Nanobody mutations against a winged helix domain

The surface this nanobody covered had two neighbouring parts. One ran from a helix through a mostly polar, charged loop into the next helix, and the other was a pair of strands offering exposed backbone and a few aromatic and aliphatic side chains. Both belonged to a winged helix DNA-binding domain-containing protein from Streptosporangiaceae. All the structures and binding effects here were computed rather than measured, so any of them may be mistaken.

Target sequence: MSGSVAHPRMGIDAVIHPPIRFSVIAILSRHRNFEFGKMCDAVGISAAVLSKHMTSLEAAGYIQVQKGYVGRRPRTWLSITAPGADAFERHTAALLAISRGPS

Starting nanobody: QVQLQESGGGLVQAGGSLRLSCTTSGRTSILNVISWFRQAPGEEREFVGAINWIGPDTYYADSVKGRFTISRDNAKNTFYLQMNSLKTEDTAVYYCAASQGFSLTADERKYDYWGQGTQVTVSS

Predicted complex (target, then binder):
Amino acid sequence: MSGSVAHPRMGIDAVIHPPIRFSVIAILSRHRNFEFGKMCDAVGISAAVLSKHMTSLEAAGYIQVQKGYVGRRPRTWLSITAPGADAFERHTAALLAISRGPS
Amino acid sequence: QVQLQESGGGLVQAGGSLRLSCTTSGRTSILNVISWFRQAPGEEREFVGAINWIGPDTYYADSVKGRFTISRDNAKNTFYLQMNSLKTEDTAVYYCAASQGFSLTADERKYDYWGQGTQVTVSS
Repeated sequence: MSGSVAHPRMGIDAVIHPPIRFSVIAILSRHRNFEFGKMCDAVGISAAVLSKHMTSLEAAGYIQVQKGYVGRRPRTWLSITAPGADAFERHTAALLAISRGPS
Repeated sequence: QVQLQESGGGLVQAGGSLRLSCTTSGRTSILNVISWFRQAPGEEREFVGAINWIGPDTYYADSVKGRFTISRDNAKNTFYLQMNSLKTEDTAVYYCAASQGFSLTADERKYDYWGQGTQVTVSS
């Protein structure tokens, strides 16, 4: 017995869909490690805004956050996880399927 | 599984310049930070500087800031320590070290892999 085909929107990932979080994870899908301040610059957002969205991505298990130092100055680096990369692919495929419409 | 090899040491007069190389091999994909340390006779090992694999960010000891520069070769797996305006106090065995961590730190316990060292001698 085959089940019904769900509408492509059901593949949208609510954690990734907000434009800022989508932008962040897209950058991380292309770069092994990305420093927090450079991410702010790349996406055009404040540290406070990025920190809020990182919390959501980290809670979903889509990114890892590494804390450390340059000398005595704190620094934070971001990387994508395997689950995050898989979720990004599925989300992008869902967006494409929506844009193409019913077949 | 990671190997580090320094080269380029030698004898140089005070005020001169010398460039050291650190060639990495093996499972280098796990490395995030490369650093240089040095040890003069009868002294404890001293941090010189560090650079991350991506970026790059750099961090130098105060004693060498402005005179020494760490860089990487886009041909990959080689890092350099350019030493300018050398002083007799810079005489030491120089070591490169590598870390899987992200910090650019003077704490030698944070570095997982070490080279054998290369001698630099600065004469007056």

Residues are numbered sequentially along each chain, not by an antibody scheme. On the target, the loop was H31 to E35, flanked by R30 and K38, and the strand patch was Q66 to V70 plus W77, with G71 just past a strand's end. At the start, the nanobody met target R32 with S29 and N32 of CDR1 and I54 of CDR2, while Y59 of CDR2 and F102, S103 and L104 of CDR3 covered the strand patch. Each mutant was made from, and compared with, the best design so far, which I call the template.

The first mutant was G55Q/T58Y/L104Q. In CDR2, G55 had only grazed target K38, and T58 target V70. L104 had rested on target V70 and made main-chain hydrogen bonds with Y69 and G71. Predicted binding was about the same. Q55 lay against target F34 and K38 and hydrogen-bonded to the E35 backbone, Y58 found no lasting partner, and Q104 kept the leucine's contacts. The extra contacts brought no net benefit, though a gain at one position could have hidden a loss at another.

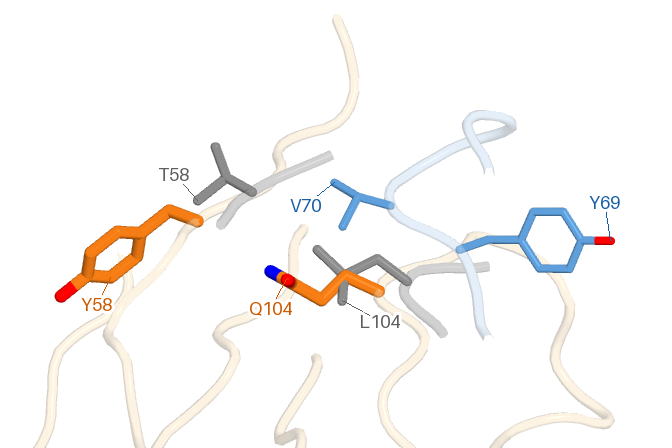
L104Q and T58Y near target Y69 and V70, with old side chains in gray, new ones in orange and target residues in blue. In every panel, a dashed line is a polar contact in that particular model; the text follows the consensus of the predictions, so the two can differ.

S29M/I30Q changed CDR1, where the S29 backbone had hydrogen-bonded to target R32 and I30 had brushed the same arginine. The pair left predicted binding essentially unchanged. M29 made only glancing contact with R32, and Q30 had no steady contact. Elsewhere, nanobody D57 gained a hydrogen bond to target W77, and Y59 reached target V70. Either the bond from position 29 was worth little or these contacts made up for it.

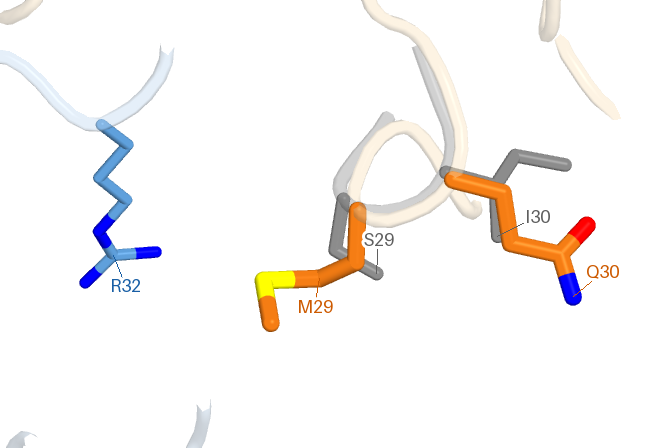
S29M and I30Q beside target R32, with the old nanobody laid onto the new pose.

S29A removed just the hydroxyl of that serine, whose backbone had bonded to target R32. There was no appreciable change in predicted binding. A29 had no stable contact with the target and nothing was gained elsewhere, which suggested that the bond was dispensable.

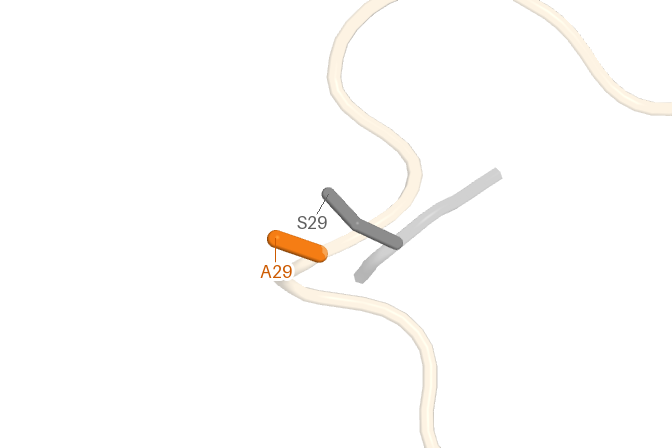
S29A, with no target residue close enough to be drawn.

Next came I30L/L104F. I30 had been at the fringe of target R32, while L104 had lain on V70 and paired its backbone with Y69 and G71. This mutant was predicted to weaken binding. It could not be placed reliably on the target, so there were no new contacts to read. A rigid ring might have fitted poorly where the two backbones met, but the two mutations were not separated here.

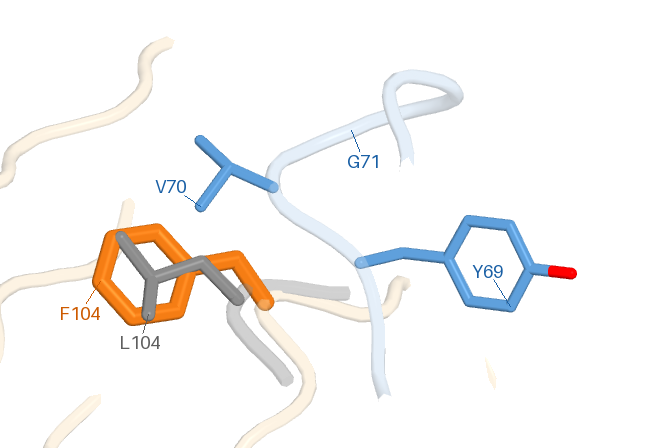
L104F with target Y69, V70 and G71, the mutant laid onto the template's pose.

S29Q/L104R replaced the serine next to target R32 and the leucine on target V70. Predicted binding was weaker, and the model gave no trustworthy arrangement of the complex. Since position 29 had accepted alanine and methionine, the arginine was the likelier cause, perhaps because it brought a charge against a nonpolar valine.

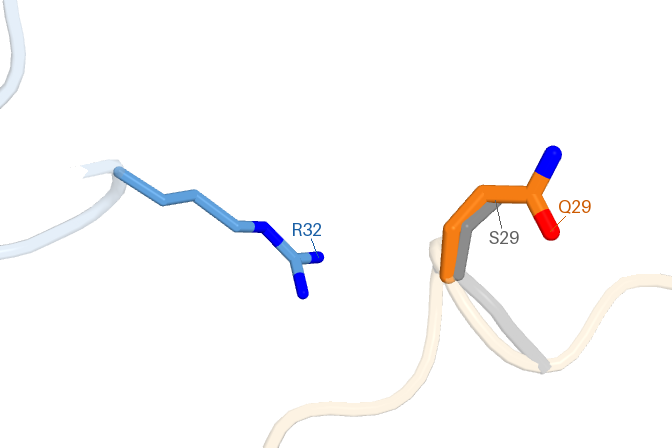
S29Q near target R32, the mutant superposed on the template's pose.

I54L moved the branch point of the CDR2 side chain that had leaned on target R32. Predicted binding held level. L54 leaned on R32 too, and nanobody Y59 picked up target V70. The exact shape of the aliphatic group at this position appeared to matter little.

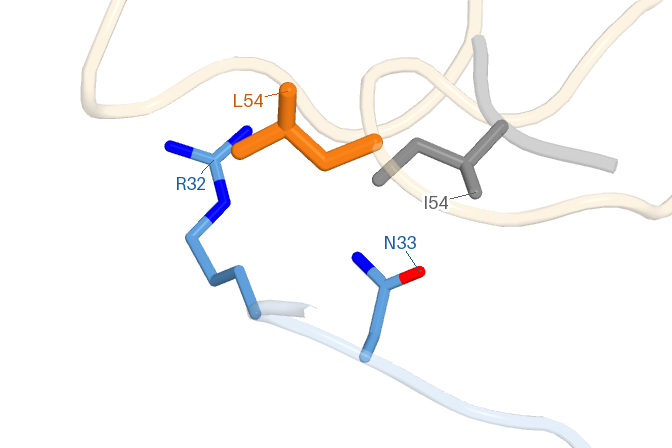
I54L with target R32 and N33.

In D57M/Y59N, both mutations fell in CDR2, where D57 had just reached target K38 and Y59 had covered G71. Together they were predicted to weaken binding. No dependable pose emerged. Glycine leaves its backbone open for an aromatic ring to lie on, so losing the tyrosine was a plausible cost, although the methionine could also have contributed.

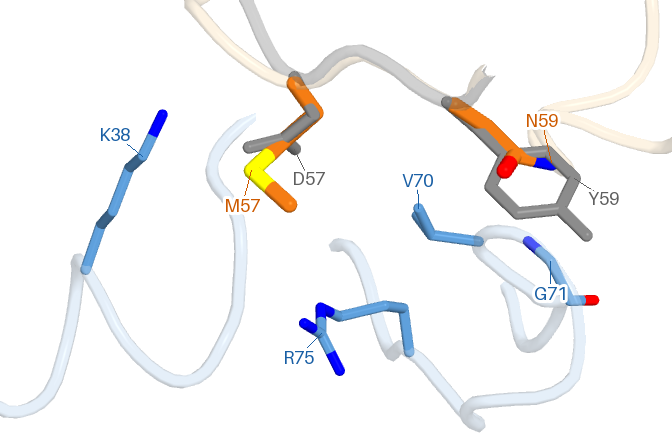
D57M and Y59N with target K38, V70, G71 and R75, the mutant placed in the template's pose.

Y59T/F102V exchanged two aromatics for small branched residues. Y59 had sat on target G71, and F102 among target N33, Q66 and W77. The result was weaker predicted binding, with the nanobody's placement left uncertain. Valine was probably too short to span those three residues, but either lost ring could have been responsible.

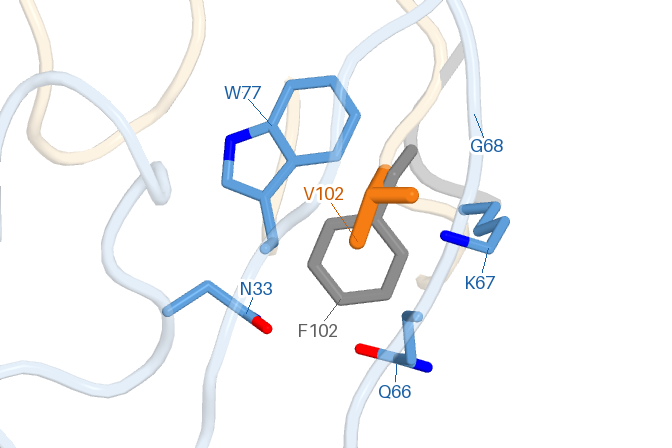
F102V with target N33, Q66, K67, G68 and W77.

D57S put a small neutral residue in place of the aspartate that had skimmed target K38. This mutation was predicted to strengthen binding, and the mutant became the template. S57 hydrogen-bonded to target E35. Nearby, nanobody I54 gained a main-chain hydrogen bond with target N33, P56 settled on F34 and Y59 on V70, while S29 lost its bond to R32. Removing a short acidic side chain near E35 may have let CDR2 sit more closely against the target loop.

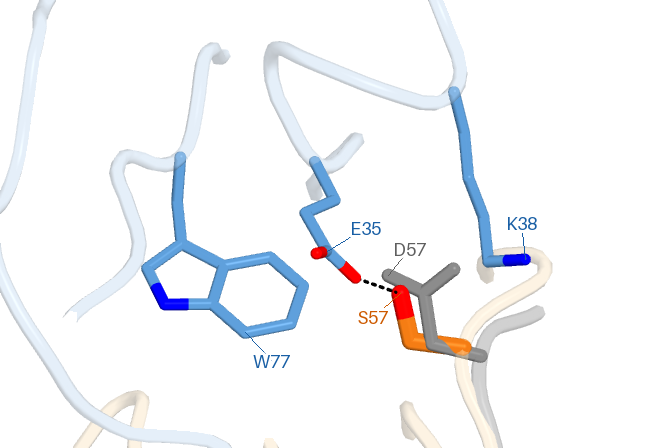
D57S with target E35, K38 and W77, the old nanobody laid onto the new pose.

T28S/F102I/S103D was made on that background. The T28 backbone had bonded to target R32, F102 had contacted N33, Q66 and W77, and S103 had touched Y69 and hydrogen-bonded to its backbone. Predicted binding was far weaker, and no pose was reliable. This was the second mutant to suffer with a nonaromatic residue at 102, though the cost of stripping water from an aspartate beside the target strand could have mattered as well.

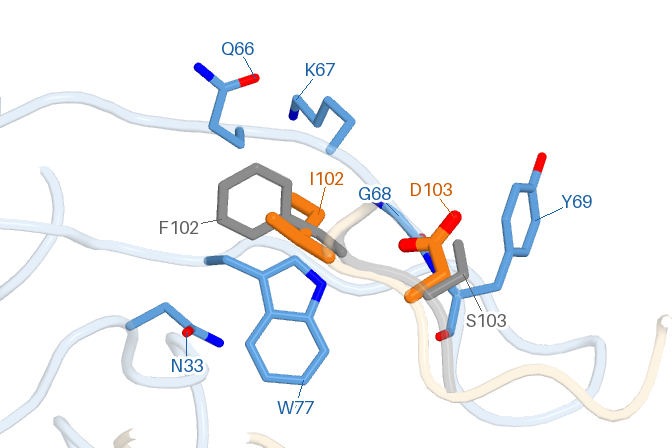
F102I and S103D with target N33, Q66, K67, G68, Y69 and W77, the mutant laid onto the template's pose.

I54E/S57E/S103Y involved both parts of the site. I54 had lain against target H31 and R32, with main-chain bonds to R32 and N33. S57 had bonded to target E35, and S103 to the backbone of Y69. The combination was predicted to strengthen binding greatly, and it became the template.

E54 stayed against H31 and R32 and hydrogen-bonded to the R32 backbone. E57 formed a salt bridge with target K38, although it also sat near the like charge of E35. Y103 spread over target G68 and Y69. Nanobody F102 gained a main-chain bond with Y69 and N52 a hydrogen bond to N33, while P56 let go of target F34 and Y59 of V70. An acid beside the basic end of the loop and a ring over a strand glycine both made chemical sense, but the gain could not be assigned to any one mutation.

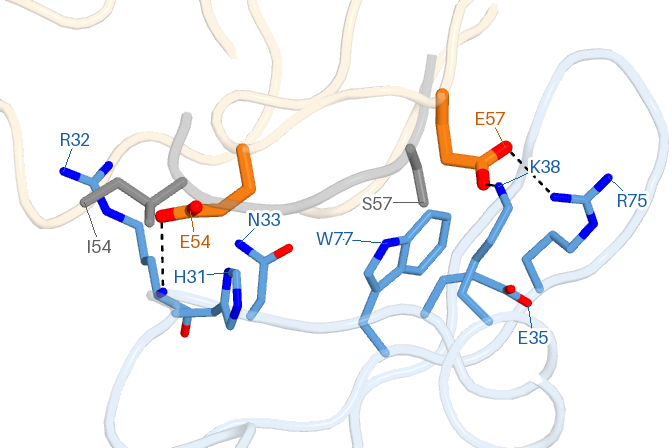
I54E and S57E with target H31, R32, N33, E35, K38, R75 and W77.

S29L/L104D followed. S29 by then scarcely reached target R32, whereas L104 touched both V70 and W77 and kept its backbone bonds to Y69 and G71. Predicted binding weakened sharply, and the complex had no well-defined pose. Given the earlier tolerance at 29, the likelier problem was a short, charged side chain facing valine and tryptophan.

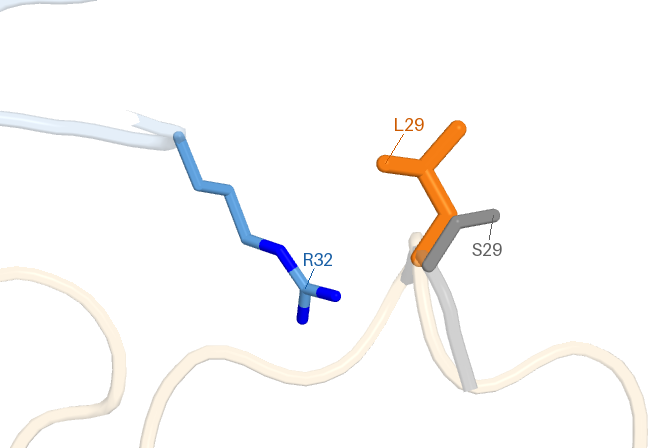
S29L near target R32, the mutant superposed on the template's pose.

E54D/E57T shortened both CDR2 glutamates. E54 had been against target H31 and R32, and E57 close to both K38 and E35. Predicted binding was stronger, so this mutant took over as the template. D54 kept the H31 contact and the bond to the R32 backbone, and T57 nestled against target V70 and W77. Nanobody N32 and N52 each added a hydrogen bond with target N33, and N52 also reached W77. Relief from E35 repulsion and the new packing may have outweighed the lost salt bridge, though the shorter acid at 54 could have shared the credit.

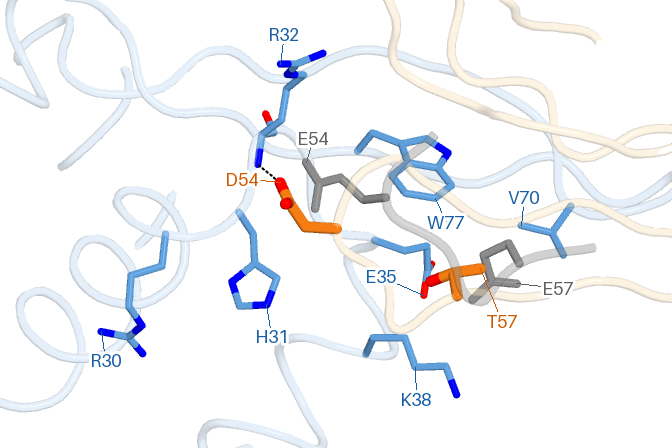
E57T and E54D with target R30, H31, R32, E35, K38, V70 and W77.

L104F was then tried alone, replacing the leucine that lay on target V70 and W77 and paired with Y69 and G71. It was predicted to weaken binding. F104 retained all those contacts, so they did not explain the result. Farther away, the contacts just added by nanobody N32 and N52 were lost, while N52 and D54 made different ones. The larger ring may have nudged the nanobody into a less favorable seat on the loop.

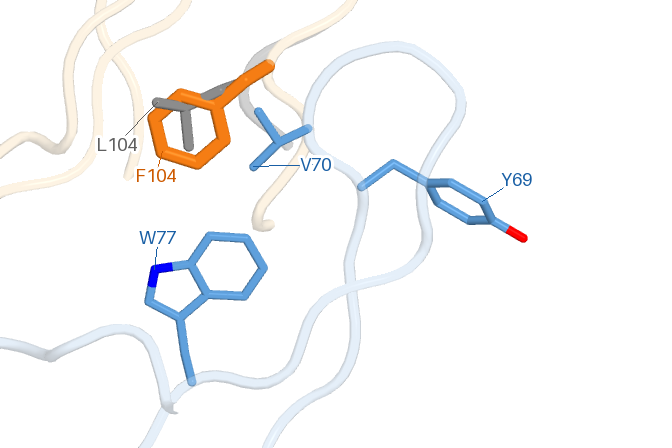
L104F with target Y69, V70 and W77.

N52T/T57F/L104N altered three residues that had all touched target W77. N52 had also hydrogen-bonded to the side chain and backbone of target N33, and T57 and L104 had shared V70. Predicted binding was much weaker, with no convincing pose. Lost hydrogen bonds at 52, crowding at 57 and poorer nonpolar contact at 104 were all possible causes.

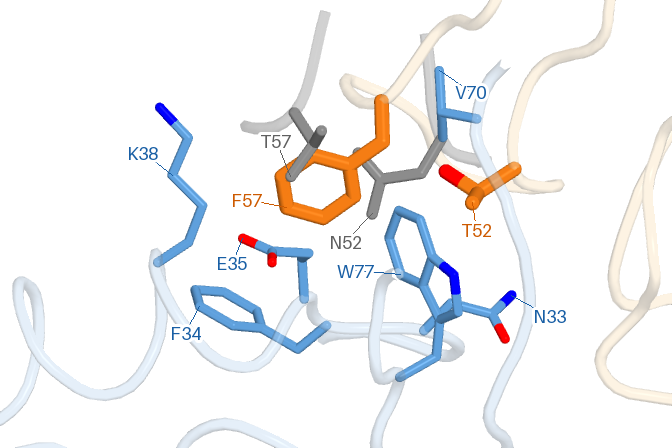
T57F and N52T with target N33, F34, E35, K38, V70 and W77, the mutant placed in the template's pose.

S29K/F102Y changed the serine at the edge of target R32 and the phenylalanine that contacted N33, Q66 and W77 and paired its backbone with Y69. Predicted binding stayed about where it was, and the template was kept. K29 remained marginal, and Y102 reproduced the phenylalanine's contacts. That fitted the idea that position 102 needed a ring and had room for a hydroxyl.

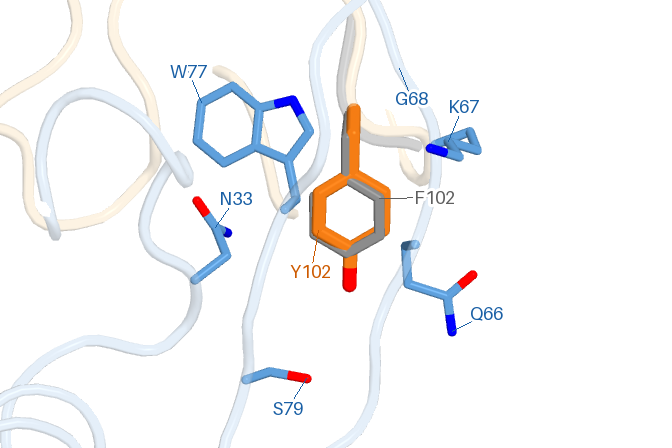
F102Y with target N33, Q66, K67, G68, W77 and S79.

The best design overall was therefore the one produced by E54D/E57T. It differed from the start by I54D/D57T/S103Y, and its predicted binding was far stronger.

Final nanobody: QVQLQESGGGLVQAGGSLRLSCTTSGRTSILNVISWFRQAPGEEREFVGAINWDGPTTYYADSVKGRFTISRDNAKNTFYLQMNSLKTEDTAVYYCAASQGFYLTADERKYDYWGQGTQVTVSS

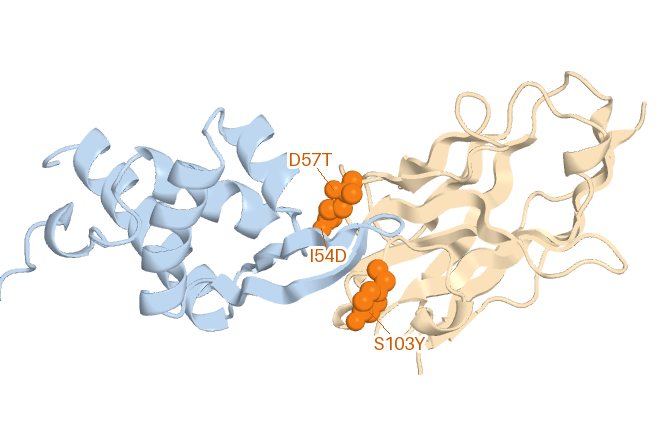
The whole final complex, with the target in pale blue, the nanobody in pale orange and the side chains that differ from the start as orange spheres.

On the target's strands, the predictions favored a CDR3 that paired its backbone with Y69 and G71 and covered the surrounding surface. That meant phenylalanine or tyrosine at 102 against target N33, Q66 and W77, and leucine at 104 against V70 and W77. Tyrosine at 103 over target G68 and Y69, and at 59 over V70 and G71, also belonged to the favored pattern, though neither was tested alone.

On the target's loop, they favored nanobody N32 and N52 hydrogen-bonding to N33, an acid at 54 beside H31 and R32 (only ever introduced with other mutations), and a small neutral hydroxyl residue at 57. Position 29 accepted varied side chains and offered no apparent gain. The clearest things to avoid were phenylalanine at 104 and aspartate at 57, although the longer glutamate at 57 was compatible with a large predicted gain. Combined mutants also argued against losing the rings at 59 and 102, putting large hydrophobic residues at 57, or placing either charge at 104, where neutral glutamine was tolerated in one combination.